Nanobody substitutions against a 2Fe-2S ferredoxin-type protein

The target is a 2Fe-2S ferredoxin-type domain-containing protein from Gammaproteobacteria.

Target sequence: MITLTFVQPDDSRREIQAPLGANLMEVAVANGVDGILADCGGNLVCGTCHVVVPEAFQALLPEQSEMERDMLECVPHPQPNTRLCCQITLQAAHDGLELRVPLAQR

Starting nanobody, numbered sequentially: QVQLVESGGGLVQAGGSLRLSCVVSGSSLKNDIMGWYRQAPGKQRELVAAIGAGGYTVYVDSVKGRFTISKDNAKKTVYLQMNSLKPEDTADYFCNLERFSPDHYNVWGQGTQVTVSS

All structures and outcomes here are computed predictions, untested by experiment.

The first variant is E98Y+F100L, in CDR3. Binder Glu98 hydrogen-bonds to the backbone of target Glu55 and Ala56, and binder Phe100 rests against target Pro54 and Arg100. For this variant, predicted binding deteriorates sharply, and the starting design is retained. No reliable pose emerges. Losing the glutamate's hydrogen bonds is a plausible cause, though the pair does not isolate it.

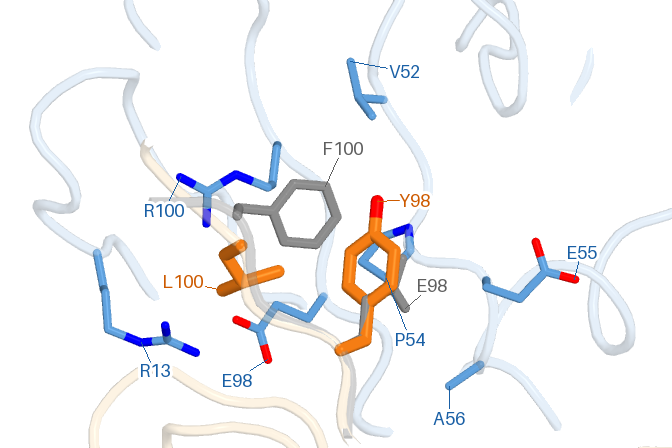
E98Y+F100L laid onto the earlier pose near target Pro54, Glu55 and Ala56, with old side chains gray, new ones orange and target residues blue. Only one of the repeated predictions is pictured each time, with dashes for its possible hydrogen bonds; the description keeps to bonds found in a majority of the models.

A53Y+V58E changes CDR2, where the Ala53 backbone bonds to target Glu98 and binder Val58 contacts target Phe57, Leu60 and Gly96. The computed verdict is greatly reduced binding. The binder cannot be placed with confidence, perhaps because a charge meets a hydrophobic patch, or because tyrosine is too bulky.

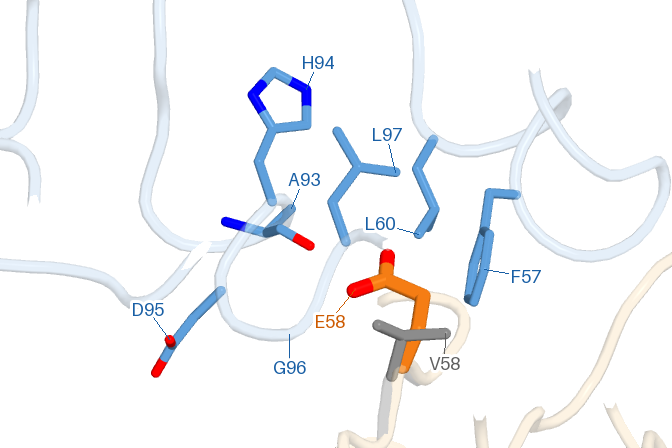
V58E laid onto the earlier pose near target Phe57 and Leu60.

H104F replaces a CDR3 histidine that grazes target Asn81. With this substitution, binding is expected to be poorer. Phenylalanine also just grazes Asn81, while binder Tyr56 loses target Glu15 and binder Val58 loses target Gly96. The local contacts do not explain these distant losses.

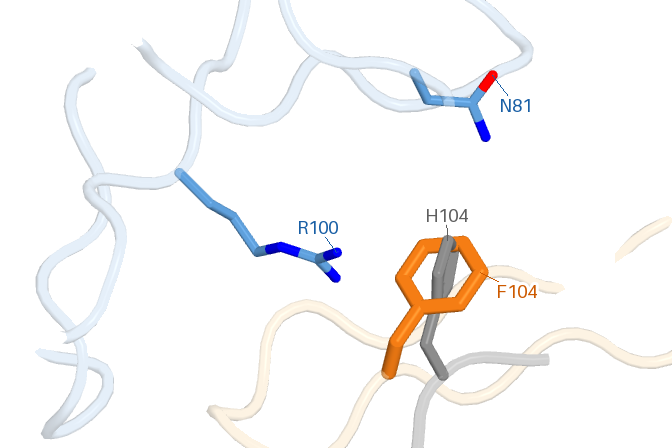
H104F beside target Asn81 and Arg100.

G54S+E98A alters CDR2 Gly54, lightly touching target Arg13 and Glu98, and binder Glu98, bonded to the target helix at Glu55 and Ala56. The prediction is much weaker binding than the best design so far. No dependable pose forms. Alanine cannot replace the glutamate's hydrogen bonds, although serine may also contribute.

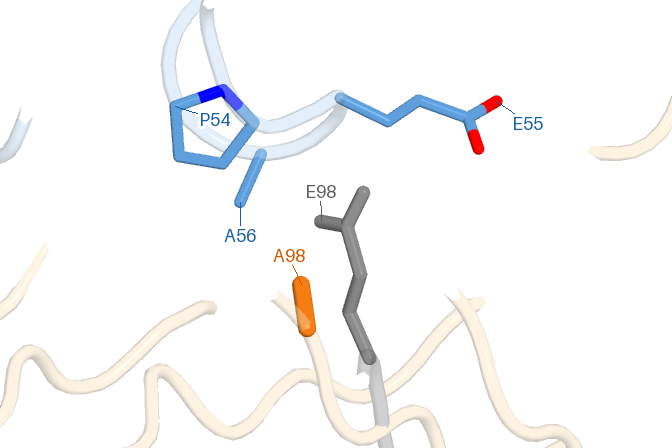
E98A beside target Pro54, Glu55 and Ala56.

Y56K replaces a CDR2 tyrosine that contacts target Thr3 and Gly96 and hydrogen-bonds to Glu15. It is predicted to enhance affinity and is carried forward. The pose shifts: lysine lies along target Phe57, Asp95 and Gly96 and bonds to the backbone of Ala93 and Asp95. Its flexible chain probably brings the amine within reach of these carbonyls. Binder Asn31 gains a hydrogen bond to target Arg13, while binder Tyr37 loses one to target Ala56.

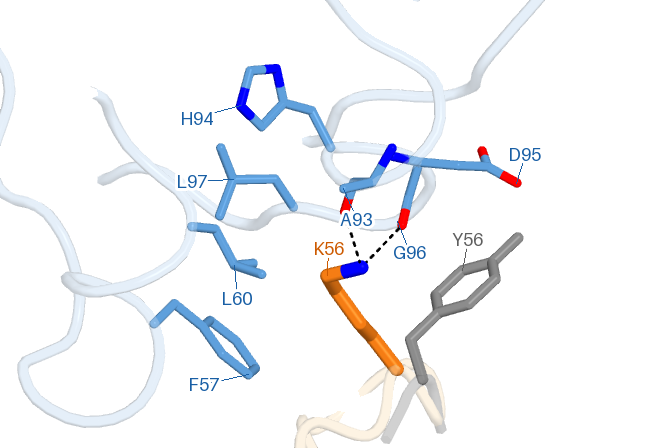
Y56K near target Phe57, Ala93 and Asp95, with the old binder laid onto the new pose.

K56Y+V58N exchanges that backbone-bonded lysine and binder Val58, which sits against target Phe57 and Leu60. Modelled binding deteriorates for this variant. Asparagine keeps the valine's partners, but tyrosine touches only target Thr3 and Gly96, and the bond to target Arg13 disappears. Losing the lysine's hydrogen bonds probably accounts for at least part of this.

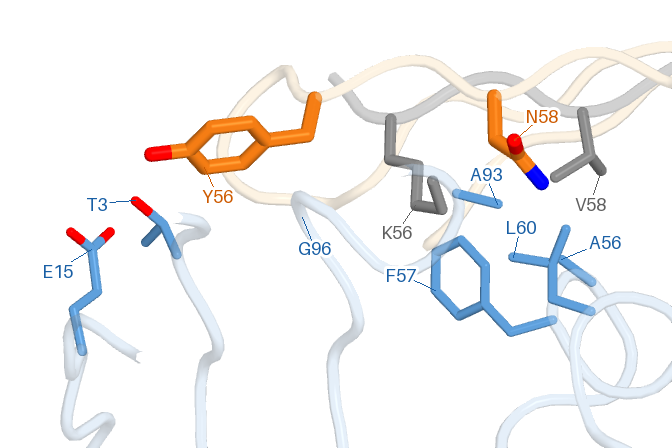
K56Y+V58N near target Thr3, Phe57, Leu60 and Gly96.

A50E changes a CDR2 alanine in marginal contact with target Ala56. The predicted verdict is severely reduced binding. No credible pose is found, suggesting that a long, charged side chain does not fit beside the target helix.

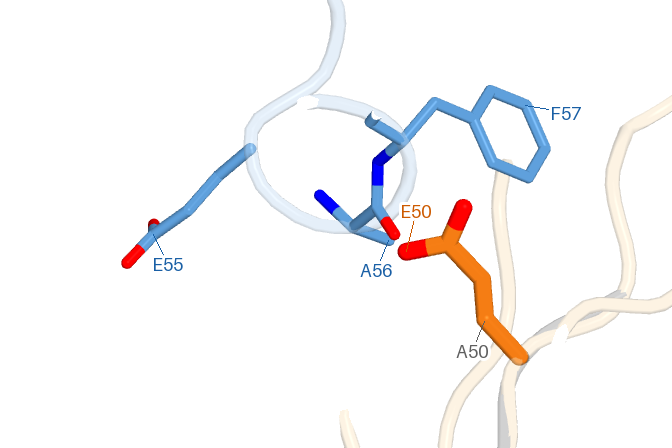
A50E laid onto the earlier pose near target Glu55, Ala56 and Phe57.

K56S shortens the binder side chain that reaches the backbone of target Ala93 and Asp95. If it is made, binding is expected to be poorer. Serine bonds to the target Gly96 backbone instead, the pose shifts, and contacts with target Arg13 and Asn81 are lost. Reach seems to matter here as well as polarity.

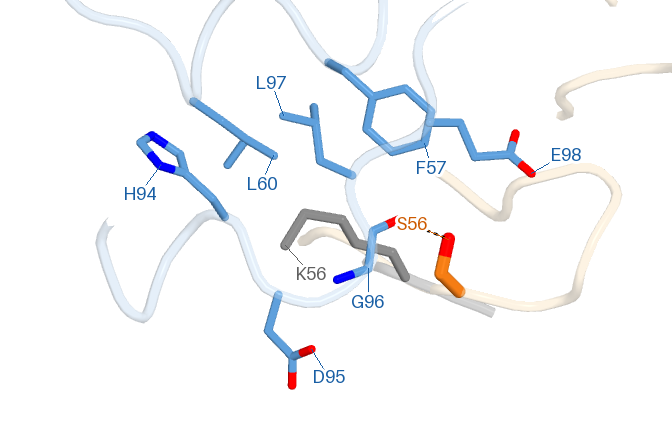
K56S beside target Asp95 and Gly96.

A53K+G54K+K56Y replaces two CDR2 residues whose backbones bond to target Glu98, plus the lysine bonded to target Ala93 and Asp95. The computed call is greatly weakened binding. Placement becomes uncertain; crowding in the loop and loss of the lysine's bonds could both contribute.

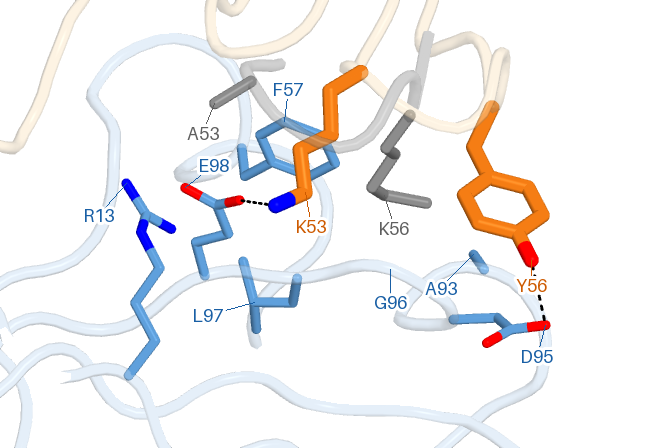
A53K+K56Y near target Arg13, Asp95 and Glu98.

F100L, now alone, changes a CDR3 residue that contacts target Val52, Val53, Pro54, Glu98, Leu99 and Arg100. It is predicted to enhance affinity and is kept alongside Y56K. Leucine retains target Pro54 and Glu98 and a backbone hydrogen bond to Arg100, while binder Asn31 gains contact with target Val7 and a bond to the Asp11 backbone. The smaller side chain may let CDR1 settle closer. This also points to E98Y as the likelier problem in the first variant.

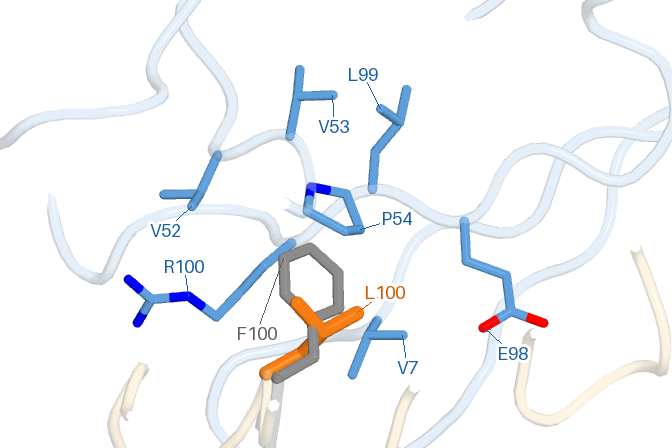
F100L among target Val52, Pro54, Glu98 and Arg100.

A53E changes the CDR2 alanine whose backbone bonds to target Glu98. For this variant, predicted binding deteriorates. The backbone bond survives and glutamate adds a salt bridge to target Arg13, so the contacts do not explain the result. The cost of accommodating a larger polar group may outweigh the gain.

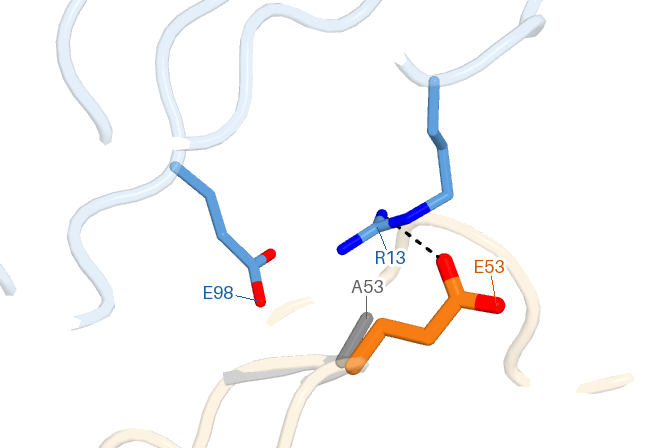
A53E beside target Arg13 and Glu98.

V58P+E98L+N106S alters binder Val58, against target Phe57 and Leu60, binder Glu98, bonded to the target helix, and CDR3 Asn106, which brushes target Glu55. The modelled verdict is far weaker binding. There is no trustworthy pose. Leucine cannot make the glutamate's bonds and proline may distort the backbone, but their effects cannot be separated.

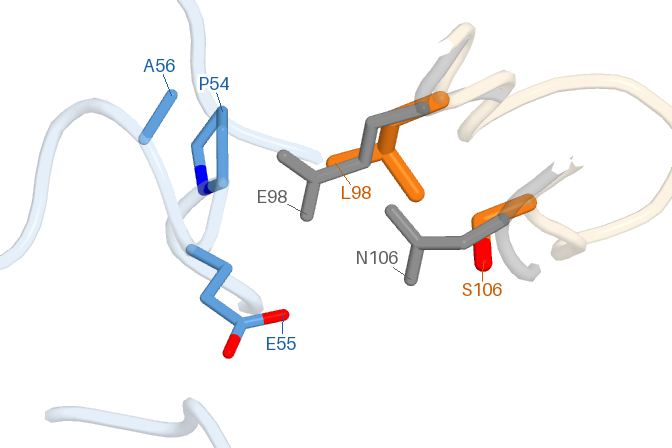
E98L+N106S laid onto the earlier pose near target Pro54, Glu55 and Ala56.

A50K+H104G changes binder Ala50, just touching target Ala56, and binder His104, now against target Val52 and Asn81. With both made, binding is expected to be much poorer. No convincing complex results. As with A50E, position 50 may lack room for a long, charged residue, though glycine also removes the histidine's packing.

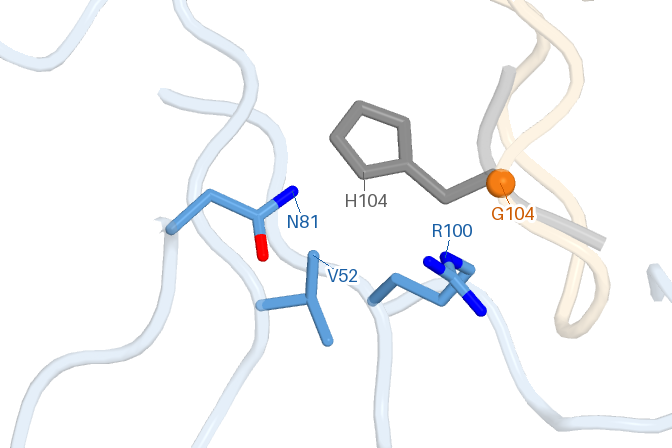
H104G near target Val52 and Asn81.

P102A+H104Y replaces CDR3 Pro102, which skims target Pro9 and Arg100, and the histidine against target Val52 and Asn81. Predicted binding is about unchanged, and the pair is not kept. Tyrosine contacts target Val52 and hydrogen-bonds to Asn81, and the alanine backbone bonds to target Asp11. Binder Leu100 loses its bond to target Arg100, possibly cancelling these gains.

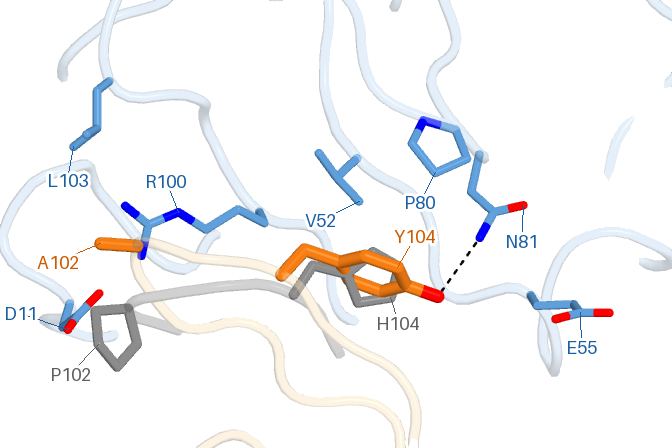
P102A+H104Y near target Asp11, Val52 and Asn81.

A53N again changes the binder alanine whose backbone meets target Glu98. Compared with the best design so far, it is predicted to reduce affinity. Asparagine keeps that bond and adds contact with target Arg13, leaving no evident cause. Together with A53E, it suggests a preference for a small side chain.

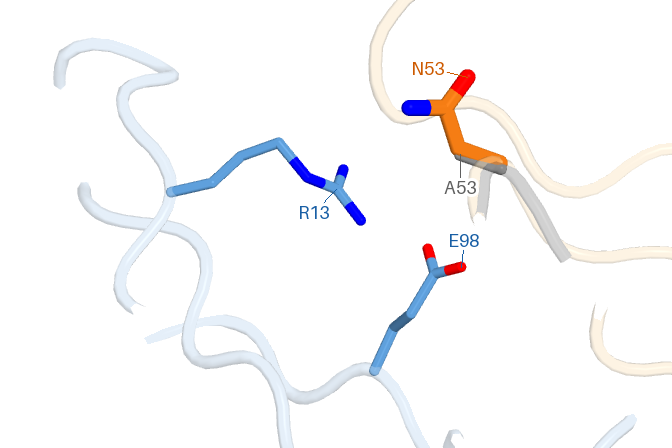
A53N beside target Arg13 and Glu98.

I33L changes a CDR1 residue lying against target Pro54 and Phe57. Computed binding deteriorates for this variant. Leucine has the same partners, so contacts offer no explanation; branching close to the backbone, which leucine lacks, may fit better.

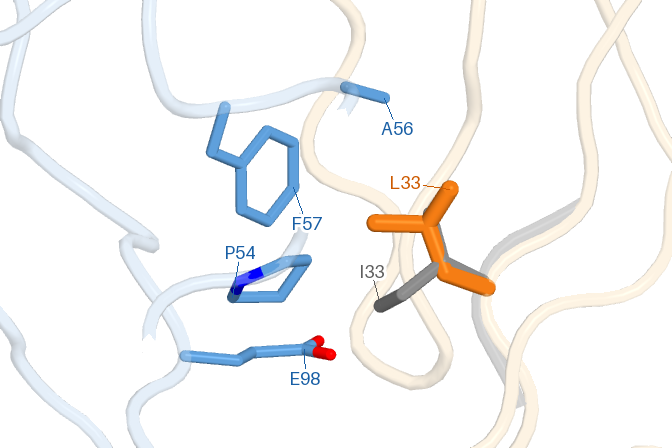
I33L against target Pro54 and Phe57.

S101G+P102R+H104F changes CDR3. The serine bonds to the target Gln8 backbone and contacts Asp11, the proline skims target Pro9 and Arg100, and the histidine meets target Val52 and Asn81. The predicted verdict is improved binding, and all three are carried forward. Each new residue touches the target only lightly, while binder Leu100 gains target Val7. A change in loop shape may be responsible, but no single substitution can be credited, and H104F alone was unfavorable in the starting design.

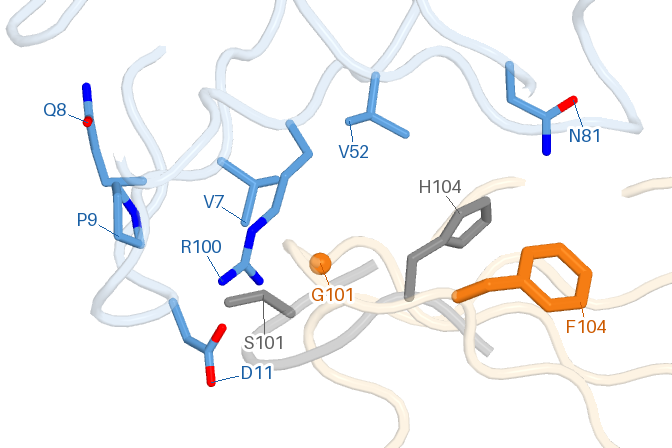
S101G+H104F near target Gln8, Asp11, Asn81 and Arg100.

I33V+G52N changes binder Ile33, now against target Pro54, Phe57 and Glu98, and CDR2 Gly52, which hardly reaches the latter two. With this pair, binding is expected to be better, and both are kept. Valine retains target Pro54 and Phe57, while asparagine contacts target Phe57 and Glu98 and bonds to the Gly96 backbone. Binder Ala50 also gains target Phe57. Trimming one side chain may make room for the other, though neither is tested alone.

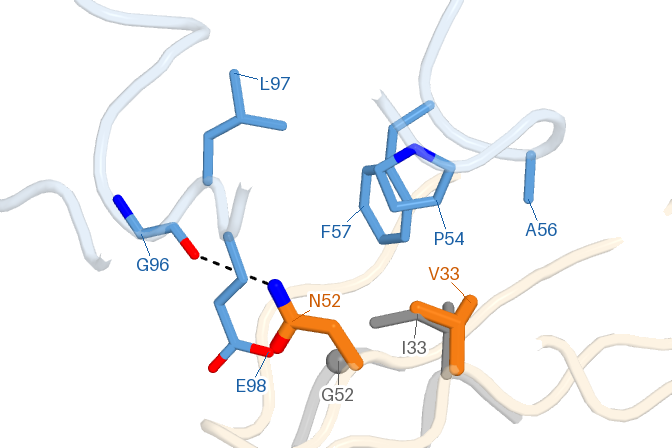
I33V+G52N near target Pro54, Phe57, Gly96 and Glu98.

The best design overall is I33V+G52N+Y56K+F100L+S101G+P102R+H104F. It has a confidently modelled interface and is predicted to bind far better than the start.

Final sequence: QVQLVESGGGLVQAGGSLRLSCVVSGSSLKNDVMGWYRQAPGKQRELVAAINAGGKTVYVDSVKGRFTISKDNAKKTVYLQMNSLKPEDTADYFCNLERLGRDFYNVWGQGTQVTVSS

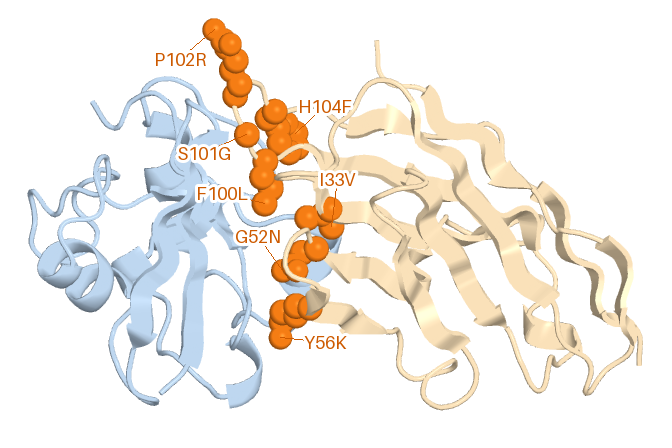
The final complex, with the target pale blue, the binder pale orange and side chains that differ from the start as orange spheres.

Against this target, the predictions favor modest hydrophobic side chains around target Pro54, Phe57 and Leu60, supplied by binder Val33, Ala50, Val58 and Leu100. They also favor polar side chains that reach the target's backbone: binder Lys56 to target Ala93 and Asp95, binder Asn52 to target Gly96, binder Asn31 to target Asp11, and binder Glu98 to target Glu55 and Ala56. That glutamate sits near a like charge on target Glu55, yet every variant replacing it fares far worse, always with other substitutions present. Binder positions 53 and 54 appear best kept small, bonding to target Glu98 through their backbones. Binder Gly101, Arg102 and Phe104 are favored as a set, meeting target Arg100, Asp11 and Val52 respectively in the final model.

The predictions argue against long, charged residues at binder position 50, larger residues at 53, leucine at 33, tyrosine or serine at 56 and, less certainly, polar residues or proline at 58. An added contact, even a salt bridge, does not by itself mean better predicted binding.